Scientist: The target, a NarL/FixJ-family DNA-binding response regulator from Actinomycetes, has the sequence MIRTLIADDATLMRAGIRLILEHADDIEVVAEAADGPAAVRACREQEIDVALLDVHMPGGDGLTAIAGIARESPRTNIAMLTAYDDDRNVAEALRAGAIGFLLKDTAPTELIRAVRVAATGESILAPQITRRLIERHLISGSGGAEAAARSRIERLTDTERDVLRLVSAGLSNAEIAERLYMAAGTVKAHISRILTKLDCANRVQAAILAHDAGLPTSG

Our 86-residue minibinder starts as MESLETLFRRYDRAVSELERIPEGTEEYLRALREAREFTREIRAALARSEGVPGEEYRRARHRALKRYFSLNALVNAAEMRVAASQ

This is the structural model for those sequences.
């Protein structure tokens, strides 16, 4: 059972999302919050697997809530809910540790699928969307930042680098396992070690670091 | 600007109708179909208004976006309930 939090200041929006998610037999909406502080409290007081957080919440923005949830419930996977013109806030949320984002008008079946993916800790961003966000918000020509990123990646084994390349390309653990002839559990273990070695909170942060380091993505 | 304000009034009517009409009736199904059609109209109007400068216009557009997302979520959920009952 995927224990889910919905955080949005709009009552009708939360009600609609709850009804959609409750059509899935493996998802339970266990908490709702109207602001960031309430979302952090919910994650402290209950076991939450996935948090769907609105980018713009009163009382504390979504970015502040991400930091609070990461501190109070590091196991919680955070997906942001966003409107069309929030690209900068989405990029900052990804840097802060969100594992992806959903448009607030995402189709019901896609919303359910995204929650299931988020519960595994896998990114819910398509590779082309990740690349676009990186190009618009993360590209900065700094030789120092690139060199530091490359130095961090040099601590990885060859196998870990191969896994990271495929993570950066947006492949799922199952797809990586198939490509590298590994068990899915082995891929998960490699990703966990990669995140620890790179001091990254999630695979999206690792993908950003790989991009900063100039690590080639396979086409 | 007035096209976005007109959408506010139509939004209020659409929500009100779906809340008042019993869900198991042909009247509800008609209201639901009309609400879905209206969400498409709102989305199209919001697309036409993208990038228009002005702080007052941006605030009005933001309010319209919030209403659109709320109605779309309500209609999505209602459509799923109707489909499950068939």
């Amino acid at each position: 059972m995927i224990r889910t939090l919905i955080a949005d200041d709009a009552t009708l929006m939360r009600a609609g999302i709850r009804l959609i998610l409750e059509h899935a037999d493996d998802i339970e909406v266990v908490a709702e919050a109207a602001d960031g502080p309430a979302a952090v409290r919910a994650c402290r007081e209950q076991e939450i697997d996935v948090a769907l957080l609105d980018v713009h919440m009163p009382g504390g923005d979504g970015l502040t809530a991400i930091a609070g949830i990461a501190r109070e419930s590091p196991r919680t996977n955070i997906a942001m809910l966003t409107a069309y013109d929030d690209d900068r806030n989405v990029a900052e949320a990804l840097r802060a540790g969100a594992i992806g984002f959903l448009l607030k008008d995402t189709a019901p079946t896609e919303l359910i699928r995204a929650v299931r993916v988020a519960a595994t800790g896998e990114s819910i961003l398509a590779p082309q969307i990740t690349r676009r966000l990186i190009e618009r918000h993360l590209i900065s020509g700094s030789g120092g930042a690139e060199a530091a990123a490359r130095s961090r990646i040099e601590r990885l084994t060859d196998t870990e680098r191969d896994v990271l390349r495929l993570v950066s390309a947006g492949l799922s653990n199952a797809e990586i396992a198939e490509r590298l002839y590994m068990a899915a559990g082995t891929v998960k273990a490699h990703i966990s070690r990669i995140l620890t070695k790179l001091d990254c909170a999630n695979r999206v942060q690792a993908a950003i670091l790989a991009h900063d380091a100039g690590l080639p993505t396979s086409g | 600007m007035e096209s976005l304000e007109t959408l506010f009034r139509r939004y209020d009517r659409a929500v009100s109708e779906l809340e008042r009409i019993p869900e198991g009736t042909e009247e509800y199904l008609r209201a639901l179909r009309e609400a879905r059609e209206f969400t498409r109209e709102i989305r199209a109007a919001l697309a036409r208004s993208e990038g228009v400068p002005g702080e007052e216009y941006r605030r009005a557009r933001h309010r319209a976006l919030k209403r659109y997302f709320s109605l779309n979520a309500l209609v999505n959920a209602a459509e799923m309930r109707v489909a499950a009952s068939q």

Where do they meet?

Colleague: Mainly along the binder's third helix, which lies against the target's helical residues M13, G16, L19, I20, H23 and P108 and reaches its loop residues A83, K104 and D105. All structures and binding outcomes here are computed estimates, not measurements.

Scientist: Mutations are always in the binder, and the best design so far is our template. Take E34A+F38R+R63E, on helices 2 and 3, where none of the old residues keeps a target contact. Is that neutral for binding?

Colleague: No, it's predicted to be beneficial, and becomes the template. The new residues make no steady contacts either, but binder K66 gains target A10 and binder S70 gains target L12 and M13, while binder Y68 loses target D105. The effect seems indirect.

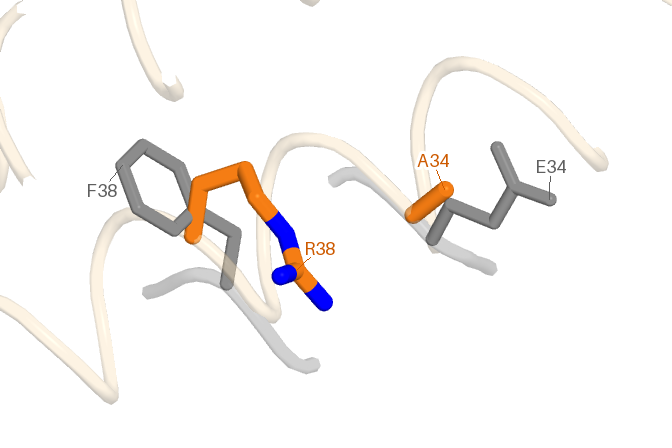
E34A and F38R, with the old binder overlaid on the new pose, old side chains gray, new ones orange, and no target residues (otherwise blue) near enough to draw. In every panel, a dashed line is a polar contact in that particular model; the text goes by what most predictions agree on, which may be fewer bonds.

Scientist: On helix 3, K66 forms a salt bridge with target D9, A77 rests on target L19, and R81 grazes target L19 and H23. Is the binder improved by K66Q+A77N+R81K?

Colleague: It appears not; predicted binding worsens sharply, with no reliable docking. Losing the salt bridge and putting polar asparagine against leucine could both contribute.

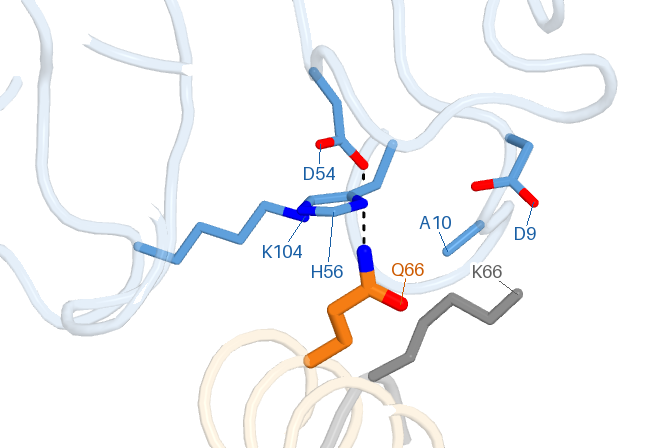
K66Q with target D9, A10, D54, H56 and K104.

Scientist: R61 has no lasting contact, L74 covers target L12, A15 and G16, and A77 meets target L19. Explain what R61Q+L74H+A77G does.

Colleague: It greatly impairs modelled binding and leaves the placement uncertain. Histidine brings polarity to a greasy patch, while glycine removes a packing methyl and may loosen the helix.

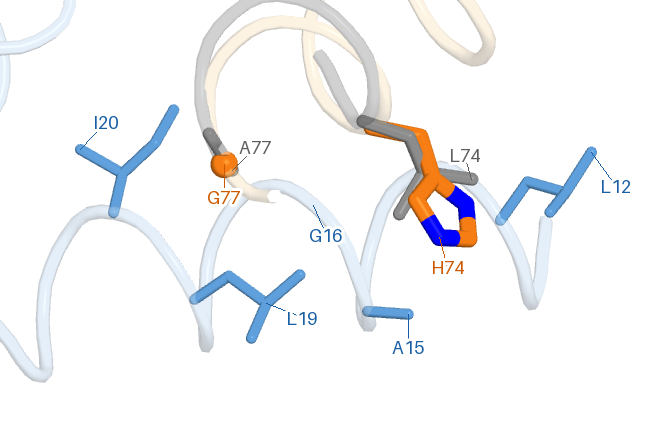
L74H and A77G with target L12, A15, G16, L19 and I20.

Scientist: Next is K66E+A73Y+M80E. K66 pairs with target D9, A73 faces target G16, and M80 lies across target I20, H23 and P108. Does this raise, lower or preserve binding?

Colleague: It lowers predicted binding drastically, and no trustworthy complex emerges. Tyrosine may crowd G16, and glutamate at 80 would put charge on a largely hydrophobic surface. Neither can be singled out from K66E.

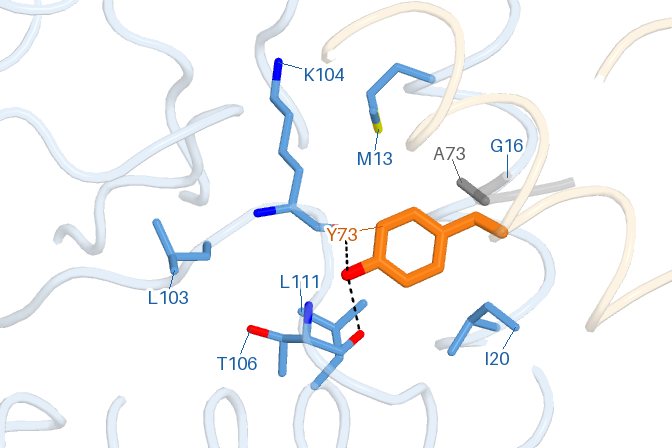
A73Y with target M13, G16, I20, L103, K104, T106 and L111.

Scientist: F69 nestles against target A83, K104 and D105, L74 against target L12, A15 and G16, and R61 is free. If R61A+F69R+L74P were the only difference from the template, would binding stay the same?

Colleague: No, it's expected to fall steeply, without a dependable pose. Proline probably disrupts helix 3, and arginine replaces a nonpolar ring with a charge.

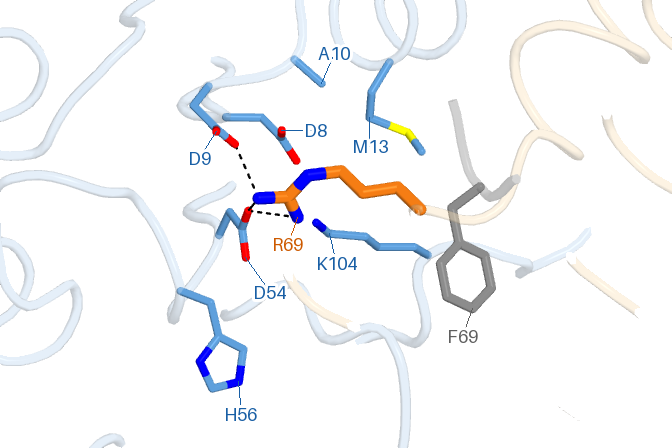
F69R with target D8, D9, A10, M13, D54, H56 and K104.

Scientist: How does Y11F+L74I+M80I change affinity? Y11, on helix 1, brushes target L12; L74 and M80 cover the target's L12 and I20 patches.

Colleague: It probably lowers it greatly; the model can't settle on a complex. These mutations all keep hydrophobic side chains, so shape may matter: isoleucine branches close to the backbone and suits helices less well.

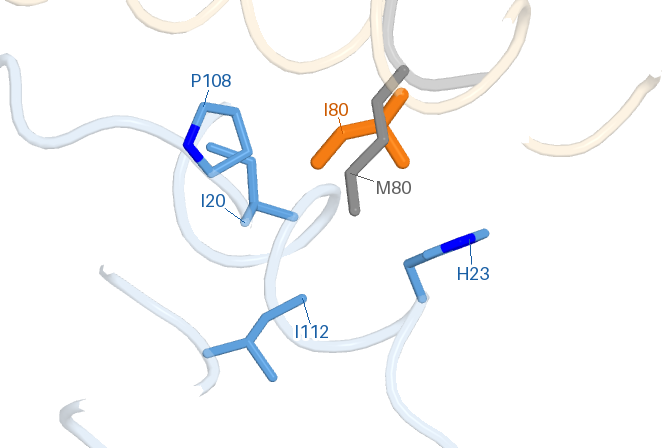
M80I with target I20, H23, P108 and I112.

Scientist: Is R61G+F69W+R81V neutral? R61 is out of contact, F69 meets target A83, K104 and D105, and R81 skims target L19 and H23.

Colleague: No, it's predicted to be very detrimental, with the docking unresolved. Tryptophan may be too large there, though glycine and valine could also weaken the helix.

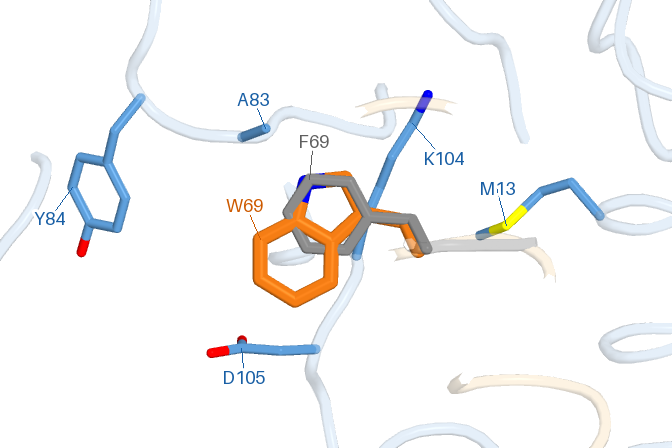
F69W with target M13, A83, Y84, K104 and D105.

Scientist: N72 lightly touches target D105, while F69 sits by target K104 and M80 by target I20. Does F69S+N72R+M80F improve the binder?

Colleague: Apparently not; computed binding is far worse, with no credible arrangement. Serine gives up most of the packing surface, and a rigid ring may fit poorly where methionine could bend.

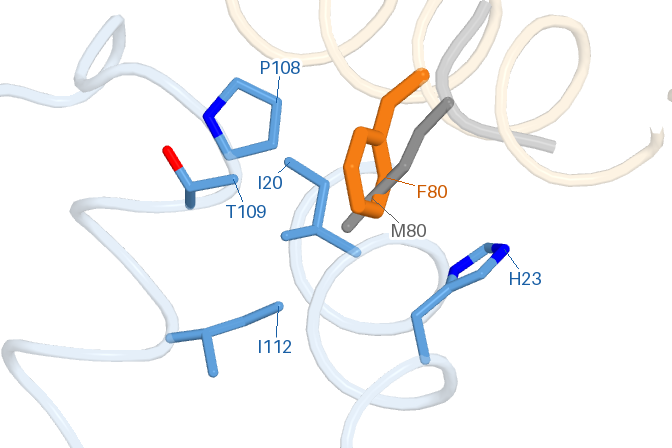
M80F with target I20, H23, P108, T109 and I112.

Scientist: Explain the effect of Y11W+L74Q+A77D. Y11 grazes target L12, L74 lies on it, and A77 rests on target L19.

Colleague: It severely impairs predicted binding, leaving the pose in doubt. Burying an amide and a carboxylate against leucines would likely cost their hydration with little in return.

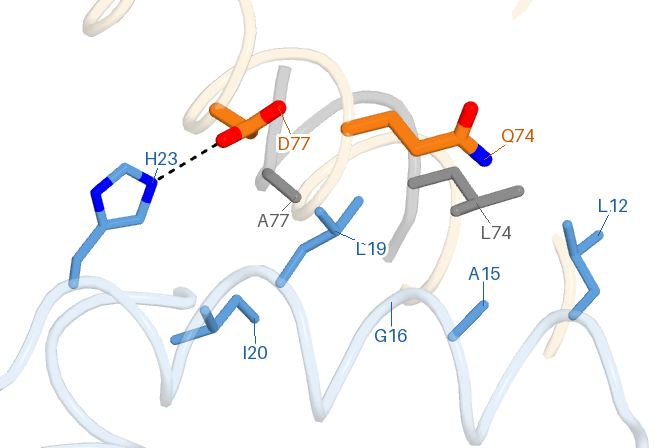
L74Q and A77D with target L12, A15, G16, L19, I20 and H23.

Scientist: A73 faces target G16, A77 faces target L19, and R81 just reaches target L19 and H23. Does A73I+A77T+R81H raise, lower or preserve binding?

Colleague: It lowers it heavily in the prediction, with no convincing fit. Two beta-branched residues a turn apart may hinder the helix's close approach.

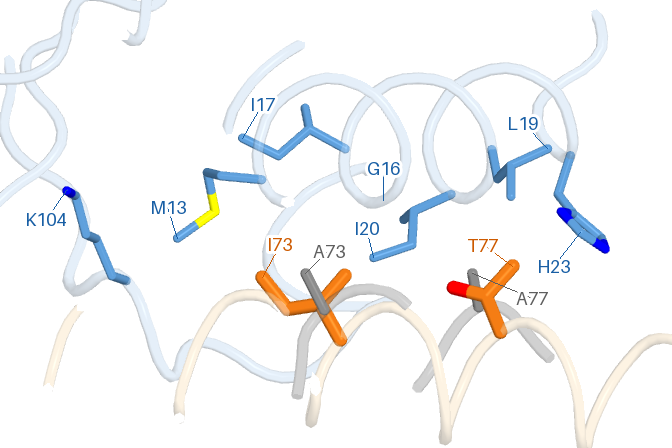
A73I and A77T with target M13, G16, I17, L19, I20, H23 and K104.

Scientist: With only K66F+L71F+M80T, would binding remain the same? K66 bridges to target D9, L71 brushes target L12, and M80 spans target I20, H23 and P108.

Colleague: No, it's expected to drop a long way, and the docking is unreliable. Phenylalanine at 66 can't pair with a charge, and threonine is probably too short to replace methionine.

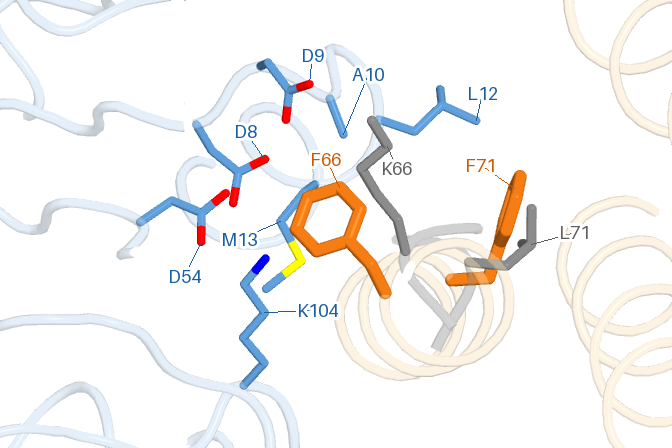
K66F and L71F, overlaid on the earlier design's pose, with target D8, D9, A10, L12, M13, D54 and K104.

Scientist: How does K66Y+N72H+L74N affect affinity? The old residues pair with target D9, skim target D105, and cover target L12, A15 and G16, respectively.

Colleague: It probably lowers it a lot; no firm binding mode appears. Again a salt bridge and a nonpolar contact are given up together, and either could matter.

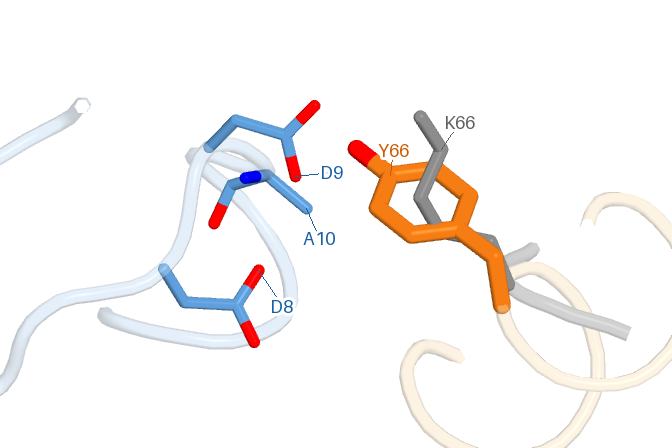
K66Y with target D8, D9 and A10.

Scientist: Is K66E+R67A+F69L neutral? K66 contacts target D9 and A10, R67 has no steady partner, and F69 meets target A83, K104 and D105.

Colleague: No, it's predicted to be beneficial, and is our new template. E66 forms a salt bridge with target K104, despite nearby like charges on target D8 and D54. L69 keeps the ring's partners, and binder L65 gains target A83. This mixed-charge site seems to accept either sign, which shifts suspicion for the earlier K66E mutant toward A73Y or M80E.

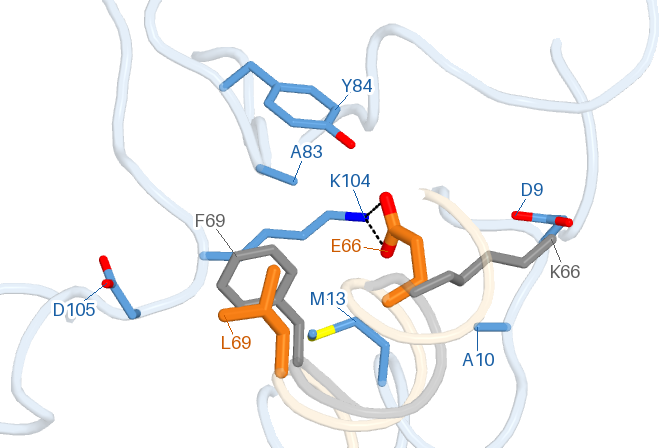
F69L and K66E with target D9, A10, M13, A83, Y84, K104 and D105.

Scientist: A31 and T39 on helix 2 and R58 on helix 3 have no regular target contacts. Is the binder improved by A31L+T39L+R58E?

Colleague: It appears not; modelled binding worsens greatly. The new residues find no steady partners, binder L65 loses target A83, and binder E66 is no longer near target D8 and D54. Those changes don't explain so large a drop.

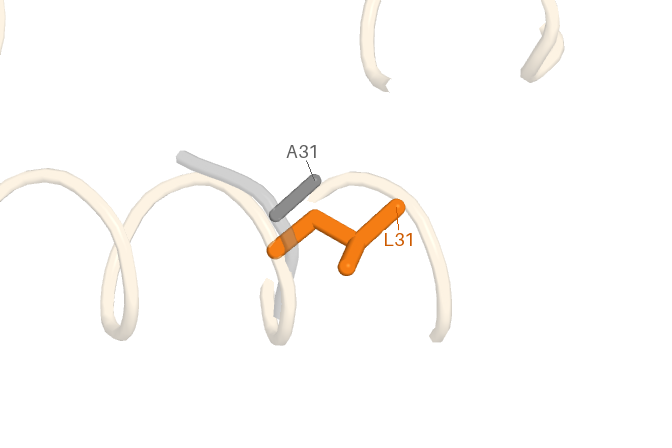
A31L, with no target residue near enough to draw.

Scientist: S16 on helix 1, and A31 and R36 on helix 2, also lack steady contacts. Explain what S16R+A31L+R36D does.

Colleague: It greatly enhances predicted binding and becomes the template. L31 meets target A15, which binder L74 lets go. Binder E27 forms a salt bridge with target R18, binder Y28 packs against target L19, and binder A73 reaches target M13. R16 and D36 stay out of contact. Recruiting helix 2 plausibly helps, but A31L was also in the previous mutant, so its effect seems to depend on its companions.

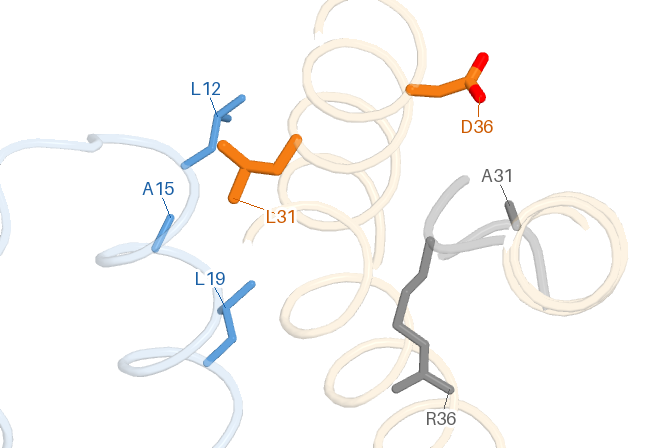
A31L and R36D, with the old binder overlaid on the new pose, and target L12, A15 and L19.

Scientist: L65 grazes target A83, Y84 and D85, L69 packs against target A83, K104 and D105, and R81 brushes target H23. Does L65F+L69I+R81L raise, lower or preserve binding?

Colleague: It lowers computed binding sharply, with no secure placement. Isoleucine's branching may misfit where leucine and phenylalanine sit, though the other mutations could be responsible.

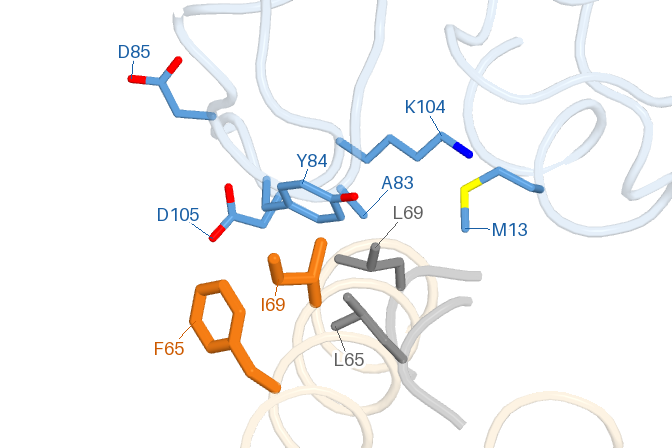
L69I and L65F with target M13, A83, Y84, D85, K104 and D105.

Scientist: M1, in a loop, skims target Y84 and D105, A73 meets target M13 and G16, and N76 meets target P108. With only M1L+A73M+N76Q, would binding stay the same?

Colleague: Yes, roughly, by prediction, so the template stays. L1 packs against target Y84 and D105, M73 adds target I17 and I20, Q76 hydrogen-bonds to the target's T106 backbone, and binder A77 gains target I20. Position 73 apparently has room for a flexible chain, but these extra contacts bring no clear gain.

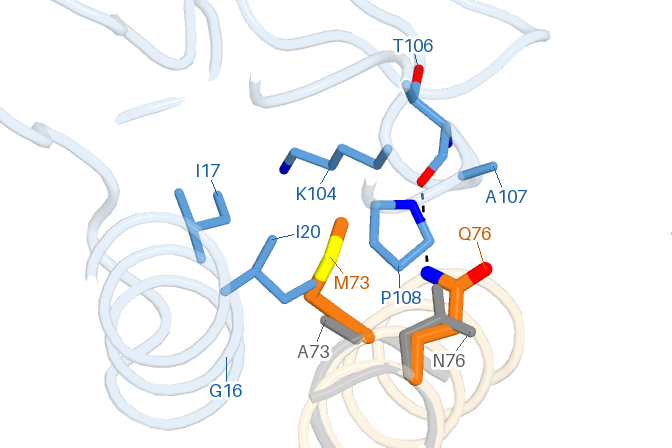
A73M and N76Q with target G16, I17, I20, K104, T106, A107 and P108.

Scientist: Which design is best overall?

Colleague: The one carrying E34A+F38R+R63E, K66E+R67A+F69L and S16R+A31L+R36D, predicted to bind far better than the start, with a confident interface: MESLETLFRRYDRAVRELERIPEGTEEYLRLLRAADERTREIRAALARSEGVPGEEYRRARHEALEAYLSLNALVNAAEMRVAASQ

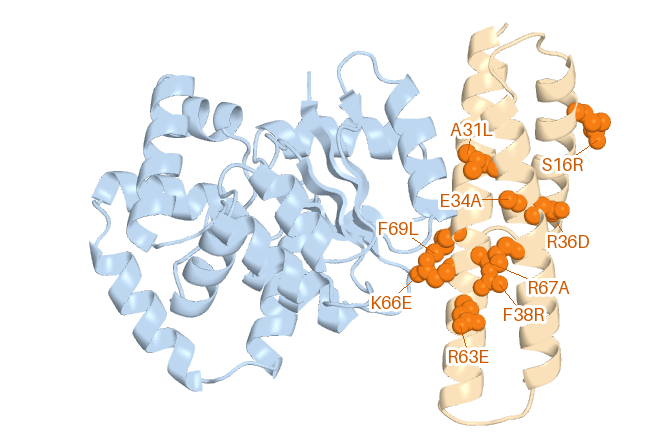
The final complex, target pale blue and binder pale orange, with side chains that differ from the start as orange spheres.

Scientist: So what does this target want?

Colleague: The predictions favor a nonpolar face on helix 3: L69 against target A83, K104 and D105, L74 on target L12 and G16, little A77 on target L19, and flexible M80 across target I20, H23 and P108. Alanine or methionine suits 73, over target M13 and G16. Binder S70 and N76 add packing against target L12, M13 and P108.

They also favor nonpolar support from helix 2, with Y28, L31 and A34 on target L19, A15 and L12, and two flanking salt bridges, binder E27 to target R18 and binder E66 to target K104.

They disfavor polar replacements at 69, 74, 77 and 80, beta-branching along that face, and proline or glycine within helix 3. Every mutant combines three mutations, so these preferences remain inferences.